# Mutating a nanobody against an Agathobacter rectalis DNA-binding protein

The target is a DNA-binding protein from Agathobacter rectalis, or possibly one domain of it. The binder is a 119-residue nanobody.

Target sequence: MHICLKRKVKVFIMGIIENNTVLNVMPVGFDNRLSRKALIGICGLSDRQVRKAIEDIVESKQAIIINMHKGYFIPNLENKTDRDYYRLFISQEESRINKLNKKMKSYNKMSEKILSDLNE

Starting nanobody: QVQLVESGGGLVQAGGSLRLSCTASGRTGVIYAVAWFRQAPGKEREFLATVLWSDGRTYYMDSVKGRFTISRDKGKNTVYLQMDSLKPEDTAVYYCTAVDKGDPDNVYWGQGTQVTVSS

Modelled complex:
Amino acid sequence: MHICLKRKVKVFIMGIIENNTVLNVMPVGFDNRLSRKALIGICGLSDRQVRKAIEDIVESKQAIIINMHKGYFIPNLENKTDRDYYRLFISQEESRINKLNKKMKSYNKMSEKILSDLNE
Amino acid sequence: QVQLVESGGGLVQAGGSLRLSCTASGRTGVIYAVAWFRQAPGKEREFLATVLWSDGRTYYMDSVKGRFTISRDKGKNTVYLQMDSLKPEDTAVYYCTAVDKGDPDNVYWGQGTQVTVSS
Repeated sequence: MHICLKRKVKVFIMGIIENNTVLNVMPVGFDNRLSRKALIGICGLSDRQVRKAIEDIVESKQAIIINMHKGYFIPNLENKTDRDYYRLFISQEESRINKLNKKMKSYNKMSEKILSDLNE
Repeated sequence: QVQLVESGGGLVQAGGSLRLSCTASGRTGVIYAVAWFRQAPGKEREFLATVLWSDGRTYYMDSVKGRFTISRDKGKNTVYLQMDSLKPEDTAVYYCTAVDKGDPDNVYWGQGTQVTVSS
């Protein structure tokens, strides 16, 4: 118990450090966007660690980070082009959610028919 | 489109100092940041420090903070790694890397420079 608690605290502290590193180097504005490969190269983190850090930063509302045209950046909301990219990013994310929901509706409908046919 | 050349490596006694240089050529105006890594025989490549090109902000691994200093000279297109209080465990090939802004395939590496610290 005590050893497990110390390990959980160490992992949590390392996650905070990794998130702060990624946030501190994250560019502002589309024109300064960095690929995930570039972020790995300047943060000294693995691909998974960079992806997790970006998720954590956004989910904890520390910053808005979006990925457009293979690059990550914080949109400069005083810039019209960056606002347009942010709106487009949100629209693309909504479209992906809708496509997944449609796909799940199809699987659920086919599963009901298949299970019904198997019973008789 | 950006070429990086490291220099300044060599043999030094424990407790000594070395200054590594990383000189960029080509389209250096697109550089966003430069970082130093090292790799000792049989070990994974290790991140050391990063400098942001525009304003000179720096970030260090805790293990080298206080002993190593990264800096840049925009006029010479050069990034430095000042290494003080060197230890035998600092023996490695040291690499610089540069990342471009606005280009998704934008990471460049130098060929490396050997640093050997004797006891």

The site covers helices and loops, mainly from Asn24 to Gly44 of the target. The nanobody meets it with all three CDR loops and with framework residues Phe37 and Phe47. Numbering is sequential along each chain, not an antibody scheme, and residues belong to the nanobody unless marked as the target's.

Every structure here, and every gain, loss or neutral effect, is computed rather than measured. Each mutant is built on and compared with the current lead, initially the starting nanobody.

1. What do Tyr32Phe and Val107Thr do together? Result: The mutant underperforms in silico, with no reliable binding mode. In the lead, CDR1's Tyr32 hydrogen-bonds to the target's Val25 backbone, and CDR3's Val107 rests on target Lys37 and Ala38. Losing the tyrosine hydroxyl or making the valine polar could each be responsible.

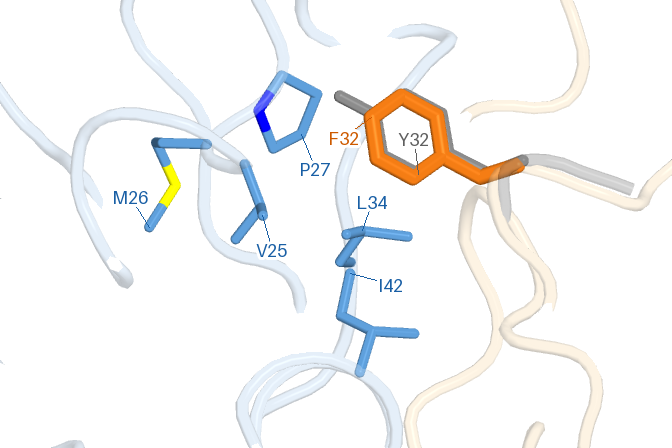
Tyr32Phe overlaid on the lead's pose near target Val25, Pro27 and Ile42, with the old side chain gray, the new one orange and target residues blue. Throughout, dashed lines are the polar contacts of just the one model drawn; the description keeps to bonds found in a majority of the models.

2. How does the nanobody take Leu52Ala, Tyr59Lys, Asp103Thr and Asn106Met? Result: Predicted affinity decreases sharply. In the lead's CDR2, Tyr59 lies against target Asn24 and Val25, while Leu52 grazes that asparagine. The mutant cannot be placed confidently, but lysine and alanine plausibly cover this patch poorly.

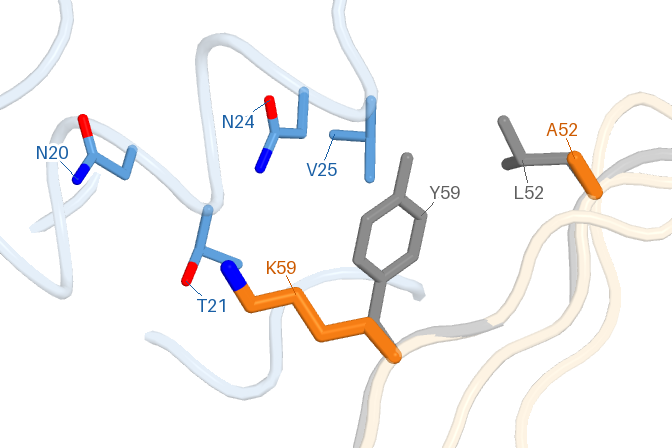
Tyr59Lys and Leu52Ala on the lead's pose, near target Asn24 and Val25.

3. What follows from Tyr32Asn, Asp100Asn, Gly102Asn and Pro104Trp? Result: The mutant scores below the lead, and its position is uncertain. Asparagine lacks the ring that Tyr32 lays on target Pro27, Leu34 and Ile42. Replacing glycine and proline may also reshape CDR3 where its backbone bonds to target Arg33 and Ser35.

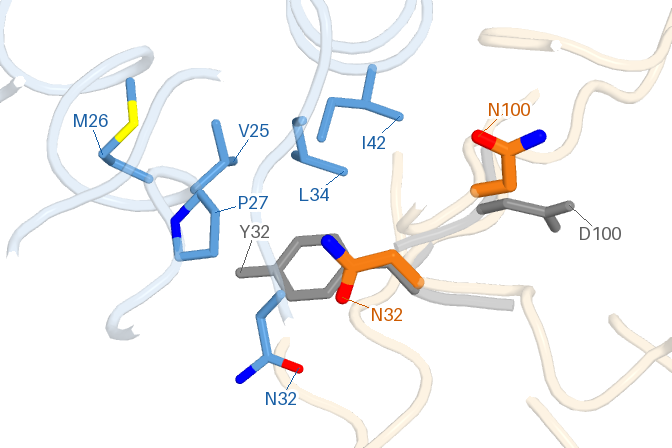
Tyr32Asn and Asp100Asn on the lead's pose, near target Pro27, Asn32 and Leu34.

4. What about Gly29Ser, Asp100Thr and Gly102Ser? Result: This mutant outperforms the lead in silico and replaces it. Ser102 keeps the backbone hydrogen bond to target Arg33 and adds a side-chain bond. Lys101 gains a hydrogen bond to target Asn32, while Pro104 loses its bond to target Ser35. Thr100 only brushes target Leu34 and Ser29 makes no lasting contact, though neither can be ruled out as a contributor.

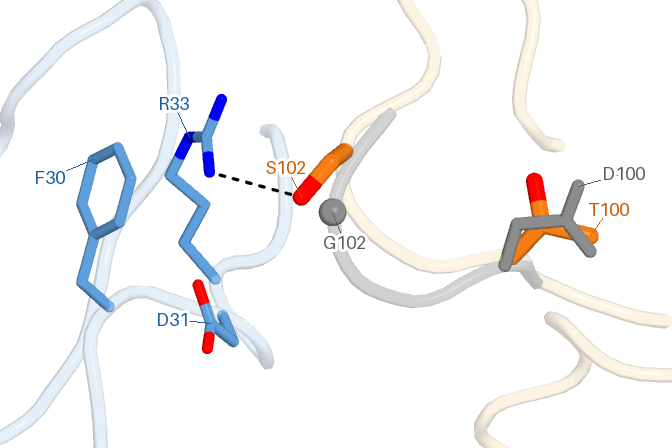
Gly102Ser and Asp100Thr with target Phe30, Asp31 and Arg33.

5. Do Val30Ser and Tyr59Phe change anything? Result: The pair is predicted to be tolerated, scoring about level with the lead, which stays. Phe59 covers target Asn24 and Val25 as tyrosine did, suggesting the hydroxyl is dispensable here. Position 30 stays off the target, and Asn106 loses a hydrogen bond that it makes to target Ser35 in the lead.

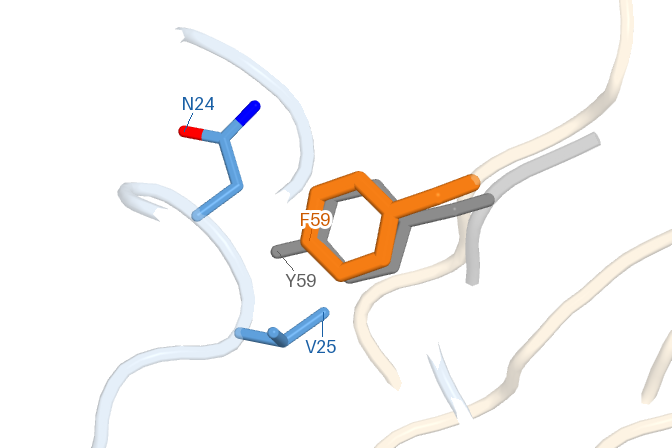
Tyr59Phe beside target Asn24 and Val25.

6. How do Leu52Phe, Tyr59Asn, Val99His and Ser102Asn fare? Result: They are predicted to destabilize the complex severely, and no dependable pose emerges. CDR3's Val99 sits against target Ala38 and Ile42, a nonpolar spot that probably suits a larger, polar histidine badly. Both CDR2 side chains touching target Val25 change too.

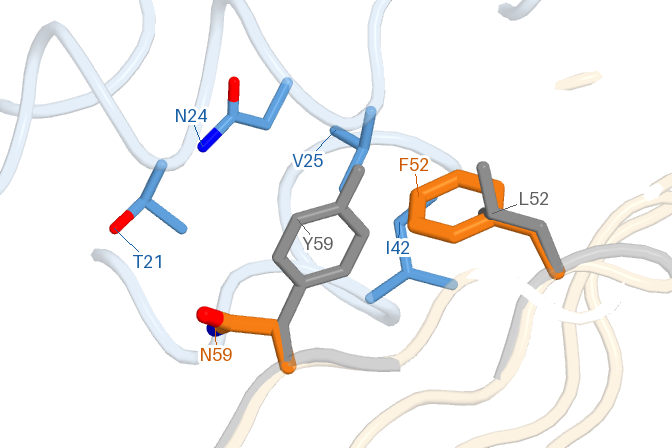
Tyr59Asn and Leu52Phe on the lead's pose, near target Asn24, Val25 and Ile42.

7. What happens with Ala35Ile and Asn106Val? Result: The mutant scores far below the lead, without a trustworthy pose. Ala35 in CDR1 just reaches target Gly41 and Ile42, so isoleucine may crowd them. Valine cannot make Asn106's bond to target Ser35, but mutant 5 lost that bond at no evident cost.

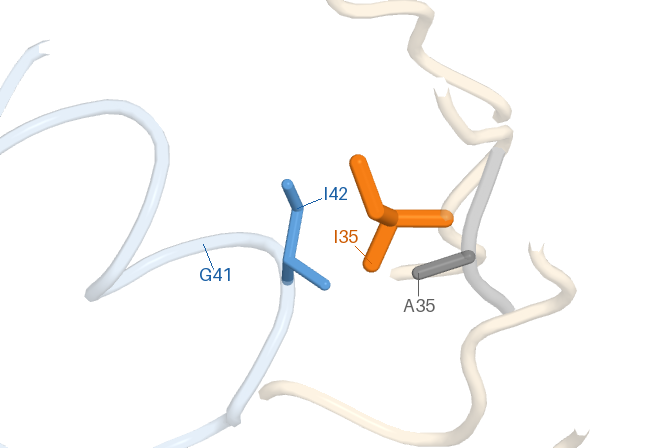
Ala35Ile beside target Gly41 and Ile42.

8. Where do Thr58Ala, Tyr59Phe, Ser102Gly and Asp103Glu take the design? Result: Predicted affinity increases, making this the current lead. Phe59 keeps its packing, Gly102 keeps the backbone bond to target Arg33, Glu103 grazes that arginine, and Ala58 makes no steady contact. The side-chain hydrogen bonds from positions 101, 102 and 106 disappear, so the contacts do not explain the gain.

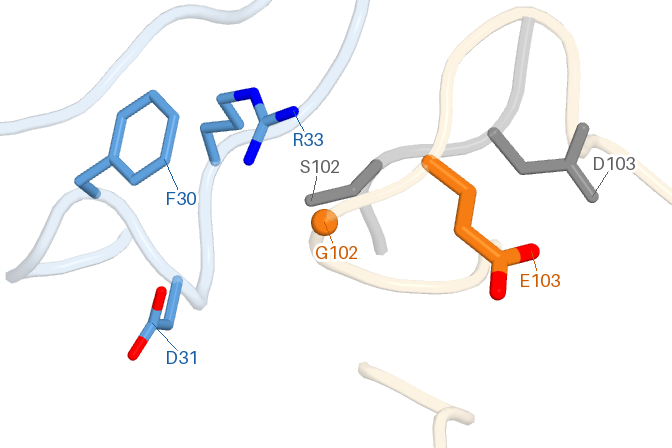
Ser102Gly and Asp103Glu with target Phe30, Asp31 and Arg33.

9. What comes of Ala33Leu, Leu52Lys, Val99Asp and Gly102Ala? Result: The set is predicted to be highly damaging, leaving the binding mode unresolved. Ala33 and Val99 both touch target Ile42, and Leu52 touches target Val25. Charges at 52 and 99 would be costly to bury against these nonpolar residues, and leucine may not fit at 33.

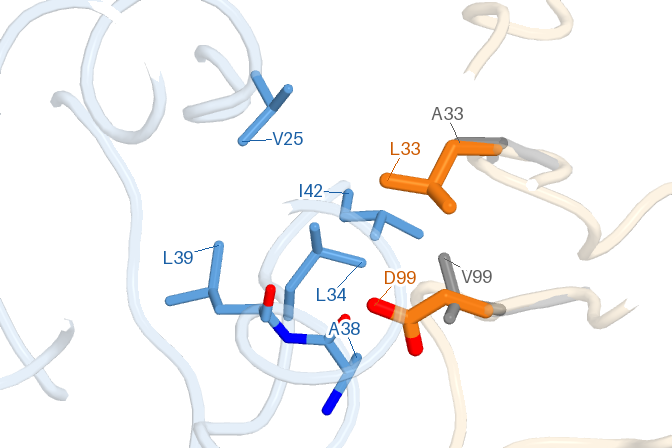
Val99Asp and Ala33Leu on the lead's pose, near target Leu34, Ala38 and Ile42.

10. What is the effect of Ile31Leu and Asn106Lys? Result: The pair is predicted to be advantageous and is carried forward as the current lead. Leu31 stays off the target and Lys106 only skims target Ala38, so the benefit may come from CDR3 settling differently. Thr97 gains a hydrogen bond to the target's Gly41 backbone, Val99 reaches target Leu34, and Pro104 meets target Arg33, whose backbone bond with Gly102 is lost.

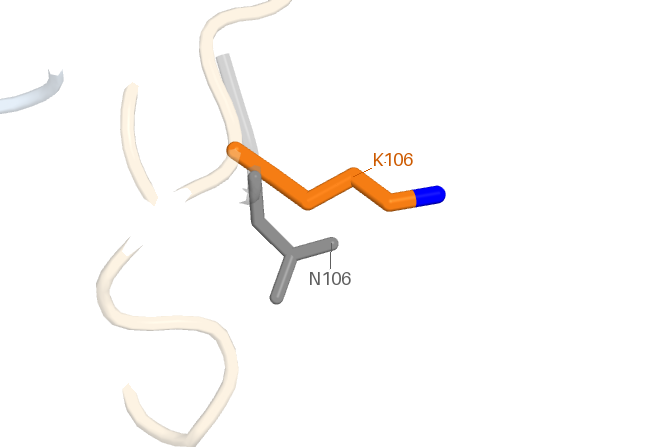
Asn106Lys, with no target residue close enough to draw.

11. How do Tyr32Trp, Phe59Gly and Asp105Asn compare? Result: The mutant underperforms badly in silico and cannot be positioned reliably. Glycine removes the ring covering target Asn24 and Val25, a likely cost. Tryptophan also adds bulk at 32, and asparagine removes the charge from Asp105, which now hydrogen-bonds to target Ser35.

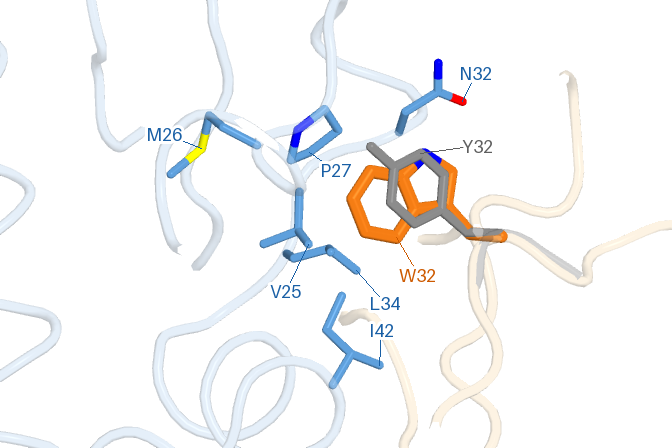
Tyr32Trp on the lead's pose, near target Val25, Pro27 and Leu34.

12. What if Thr50Tyr, Pro104Tyr and Val107Trp go in together? Result: Predicted affinity falls steeply, with no convincing pose. In the lead, CDR2's Thr50 bonds to the target's Ile42 backbone, Pro104 nestles against target Arg33 to Ser35, and Val107 meets target Lys37 and Gly41. Large aromatics probably overfill these close contacts.

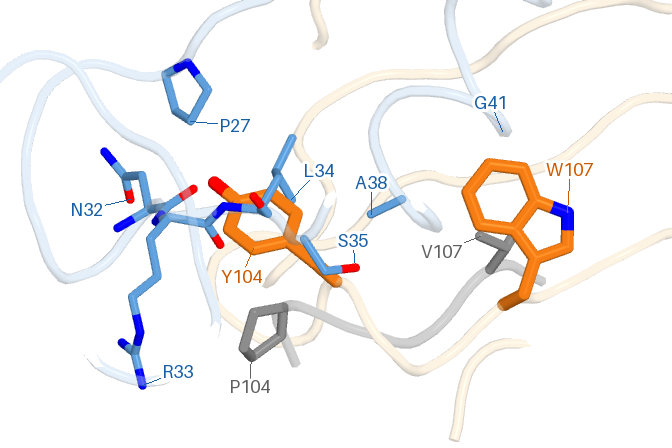
Pro104Tyr and Val107Trp on the lead's pose, near target Arg33, Ser35 and Gly41.

13. What do Tyr32Phe, Phe59Leu, Thr100Ile and Asp105Leu bring? Result: They are predicted to destabilize the complex greatly, and the pose is uncertain. The new side chains at 32 and 105 cannot hydrogen-bond to target Val25 and Ser35, and position 59 loses its ring. Added hydrophobicity apparently does not compensate.

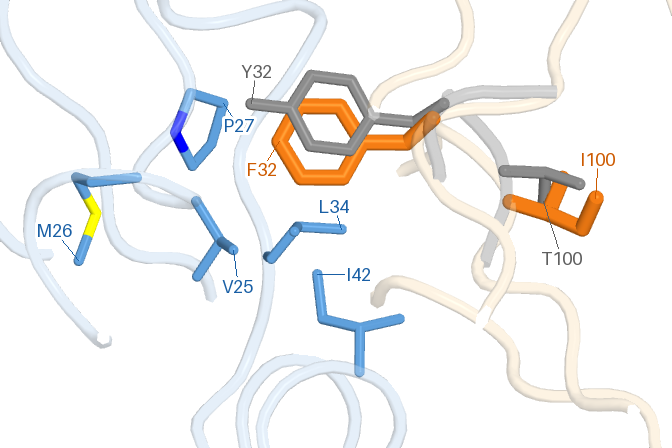
Tyr32Phe and Thr100Ile on the lead's pose, near target Val25, Leu34 and Ile42.

14. How about Ala33Val with Pro104Leu? Result: This mutant scores far below the lead and has no well-defined pose. Valine adds bulk where Ala33 already touches target Ile42. Leucine gives up the proline ring, which may shape CDR3 for its backbone bonding to target Ser35.

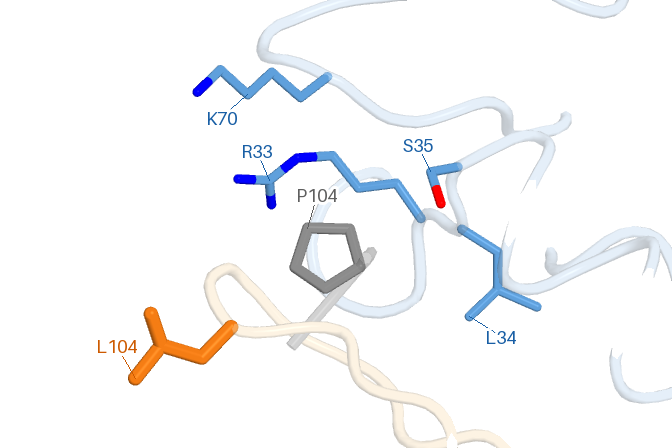
Pro104Leu on the lead's pose, near target Arg33, Leu34, Ser35 and Lys70.

15. What is the outcome of Tyr32Asn, Ala33Arg, Thr50Asp and Val107Asn? Result: The combination is predicted to be very damaging, and no placement is credible. The first three positions all contact target Ile42, so the mutations probably surround a hydrophobic side chain with polar and charged groups. Val107's nonpolar contact with target Lys37 and Gly41 is replaced too.

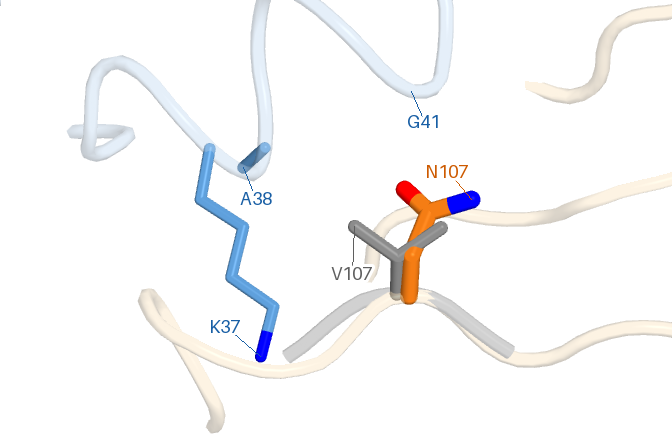
Val107Asn on the lead's pose, near target Lys37, Ala38 and Gly41.

16. How do Tyr32Glu, Ala33Leu, Ala35Trp and Leu52Met play out? Result: Predicted affinity decreases greatly, leaving the pose in doubt. Both alanines touch target Ile42 in the lead, so leucine and tryptophan likely clash there. Glutamate also puts a charge where Tyr32 covers target Pro27 and Leu34.

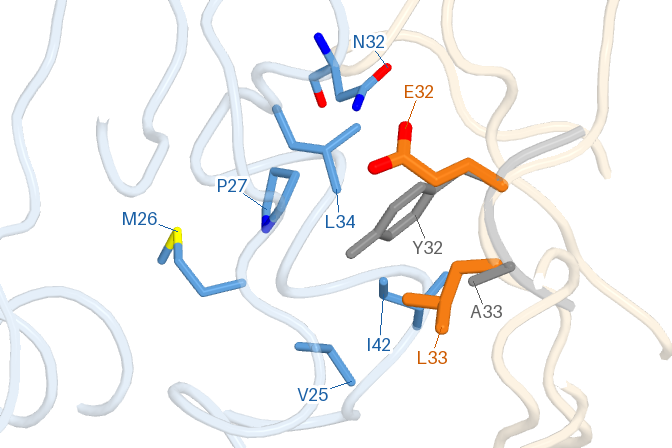
Tyr32Glu and Ala33Leu on the lead's pose, near target Pro27, Leu34 and Ile42.

17. What results from Tyr32Trp, Thr50Arg, Phe59Leu and Val107Glu? Result: The mutant underperforms by a wide margin in silico. Trp32 and Arg50 keep their hydrogen bonds to the target's backbone, and Glu107 forms a salt bridge with target Lys37. However, Trp32 and Ala35 no longer touch target Ile42, Leu59 leaves target Asn24 and Val25 for Cys43, and Phe37 and Thr97 lose contact with target Gly44 and Gly41, respectively. The lost fit seems to outweigh the new charge pair.

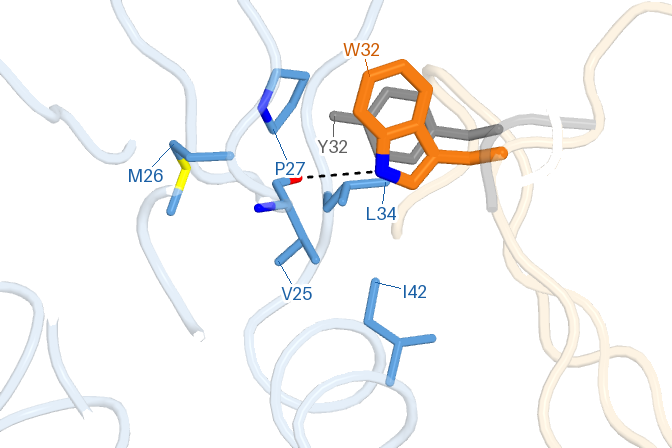
Tyr32Trp with target Val25, Pro27, Leu34 and Ile42.

18. What do Ala33Lys, Phe59Ile and Thr100Val produce? Result: The mutant scores far below the lead and docks differently. Lys33 hydrogen-bonds to the backbone of target Asn24 and Met26 instead of touching Ile42. Ile59 keeps only target Asn24, and Val100 makes no lasting contact. A long, charged side chain at 33 may be incompatible with the lead's pose.

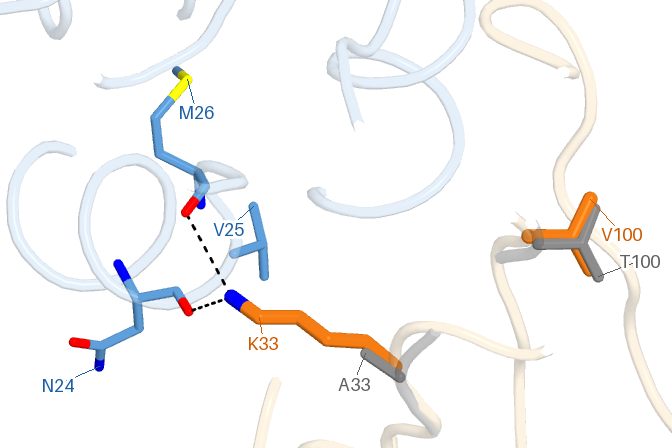
Ala33Lys and Thr100Val near target Asn24, Val25 and Met26, with the old binder overlaid on the new pose.

19. What happens when Phe59Tyr, Gly102Ser and Glu103Asp restore earlier residues? Result: The trio is predicted to be strongly damaging. Tyr59 still covers target Asn24 and Val25, and Asp103, like the glutamate, stays off the target. Ser102 loses glycine's faint touch on target Asp31 and does not recover its bonds to target Arg33. These small differences do not explain the drop, though all three residues appeared in an earlier lead, so context probably matters.

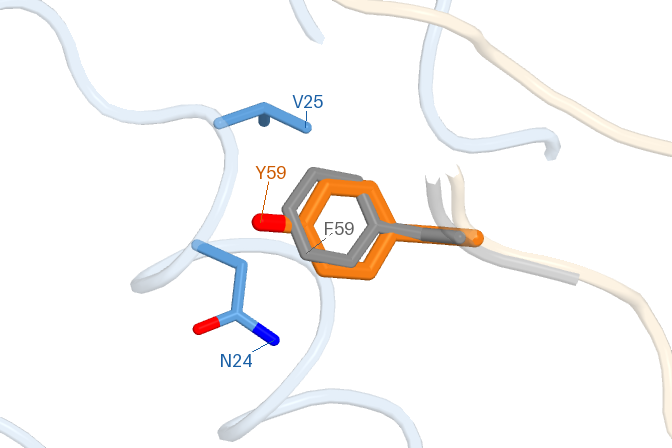
Phe59Tyr beside target Asn24 and Val25.

The best design overall is mutant 10, which scores far above the start and has a confidently predicted interface. It carries Gly29Ser, Ile31Leu, Thr58Ala, Tyr59Phe, Asp100Thr, Asp103Glu and Asn106Lys.

Final nanobody: QVQLVESGGGLVQAGGSLRLSCTASGRTSVLYAVAWFRQAPGKEREFLATVLWSDGRAFYMDSVKGRFTISRDKGKNTVYLQMDSLKPEDTAVYYCTAVTKGEPDKVYWGQGTQVTVSS

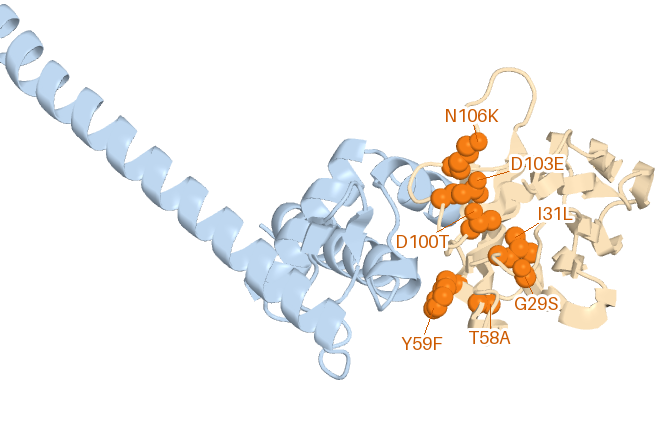
The final complex, with the target pale blue, the binder pale orange and side chains that differ from the start as orange spheres.

What does this target want from a binder? No mutation was tested alone, so these preferences are inferences. The predictions favor a close, nonpolar fit around target Ile42, with small alanines at 33 and 35, valine at 99 and Tyr32 alongside, bonded to the target's Val25 backbone. Threonines at 50 and 97 bond to the backbone of target Ile42 and Gly41, while Phe37 and Phe47 cover the stretch from target Gly41 to Gly44.

They also favor an aromatic ring at 59, phenylalanine in the best design, with Leu52 beside it on target Val25. In CDR3, they favor Lys101 against target Asn32, Pro104 and Asp105 at target Ser35, and a compact Val107 against target Lys37 and Gly41.

The computed gains come from keeping this core and varying its edges, with Gly102, Glu103 and Lys106 best retained together. The predictions argue against bulk or charge around target Ile42, replacing Tyr32 or Pro104, removing the ring at 59, and trading close packing for a new hydrogen bond or salt bridge.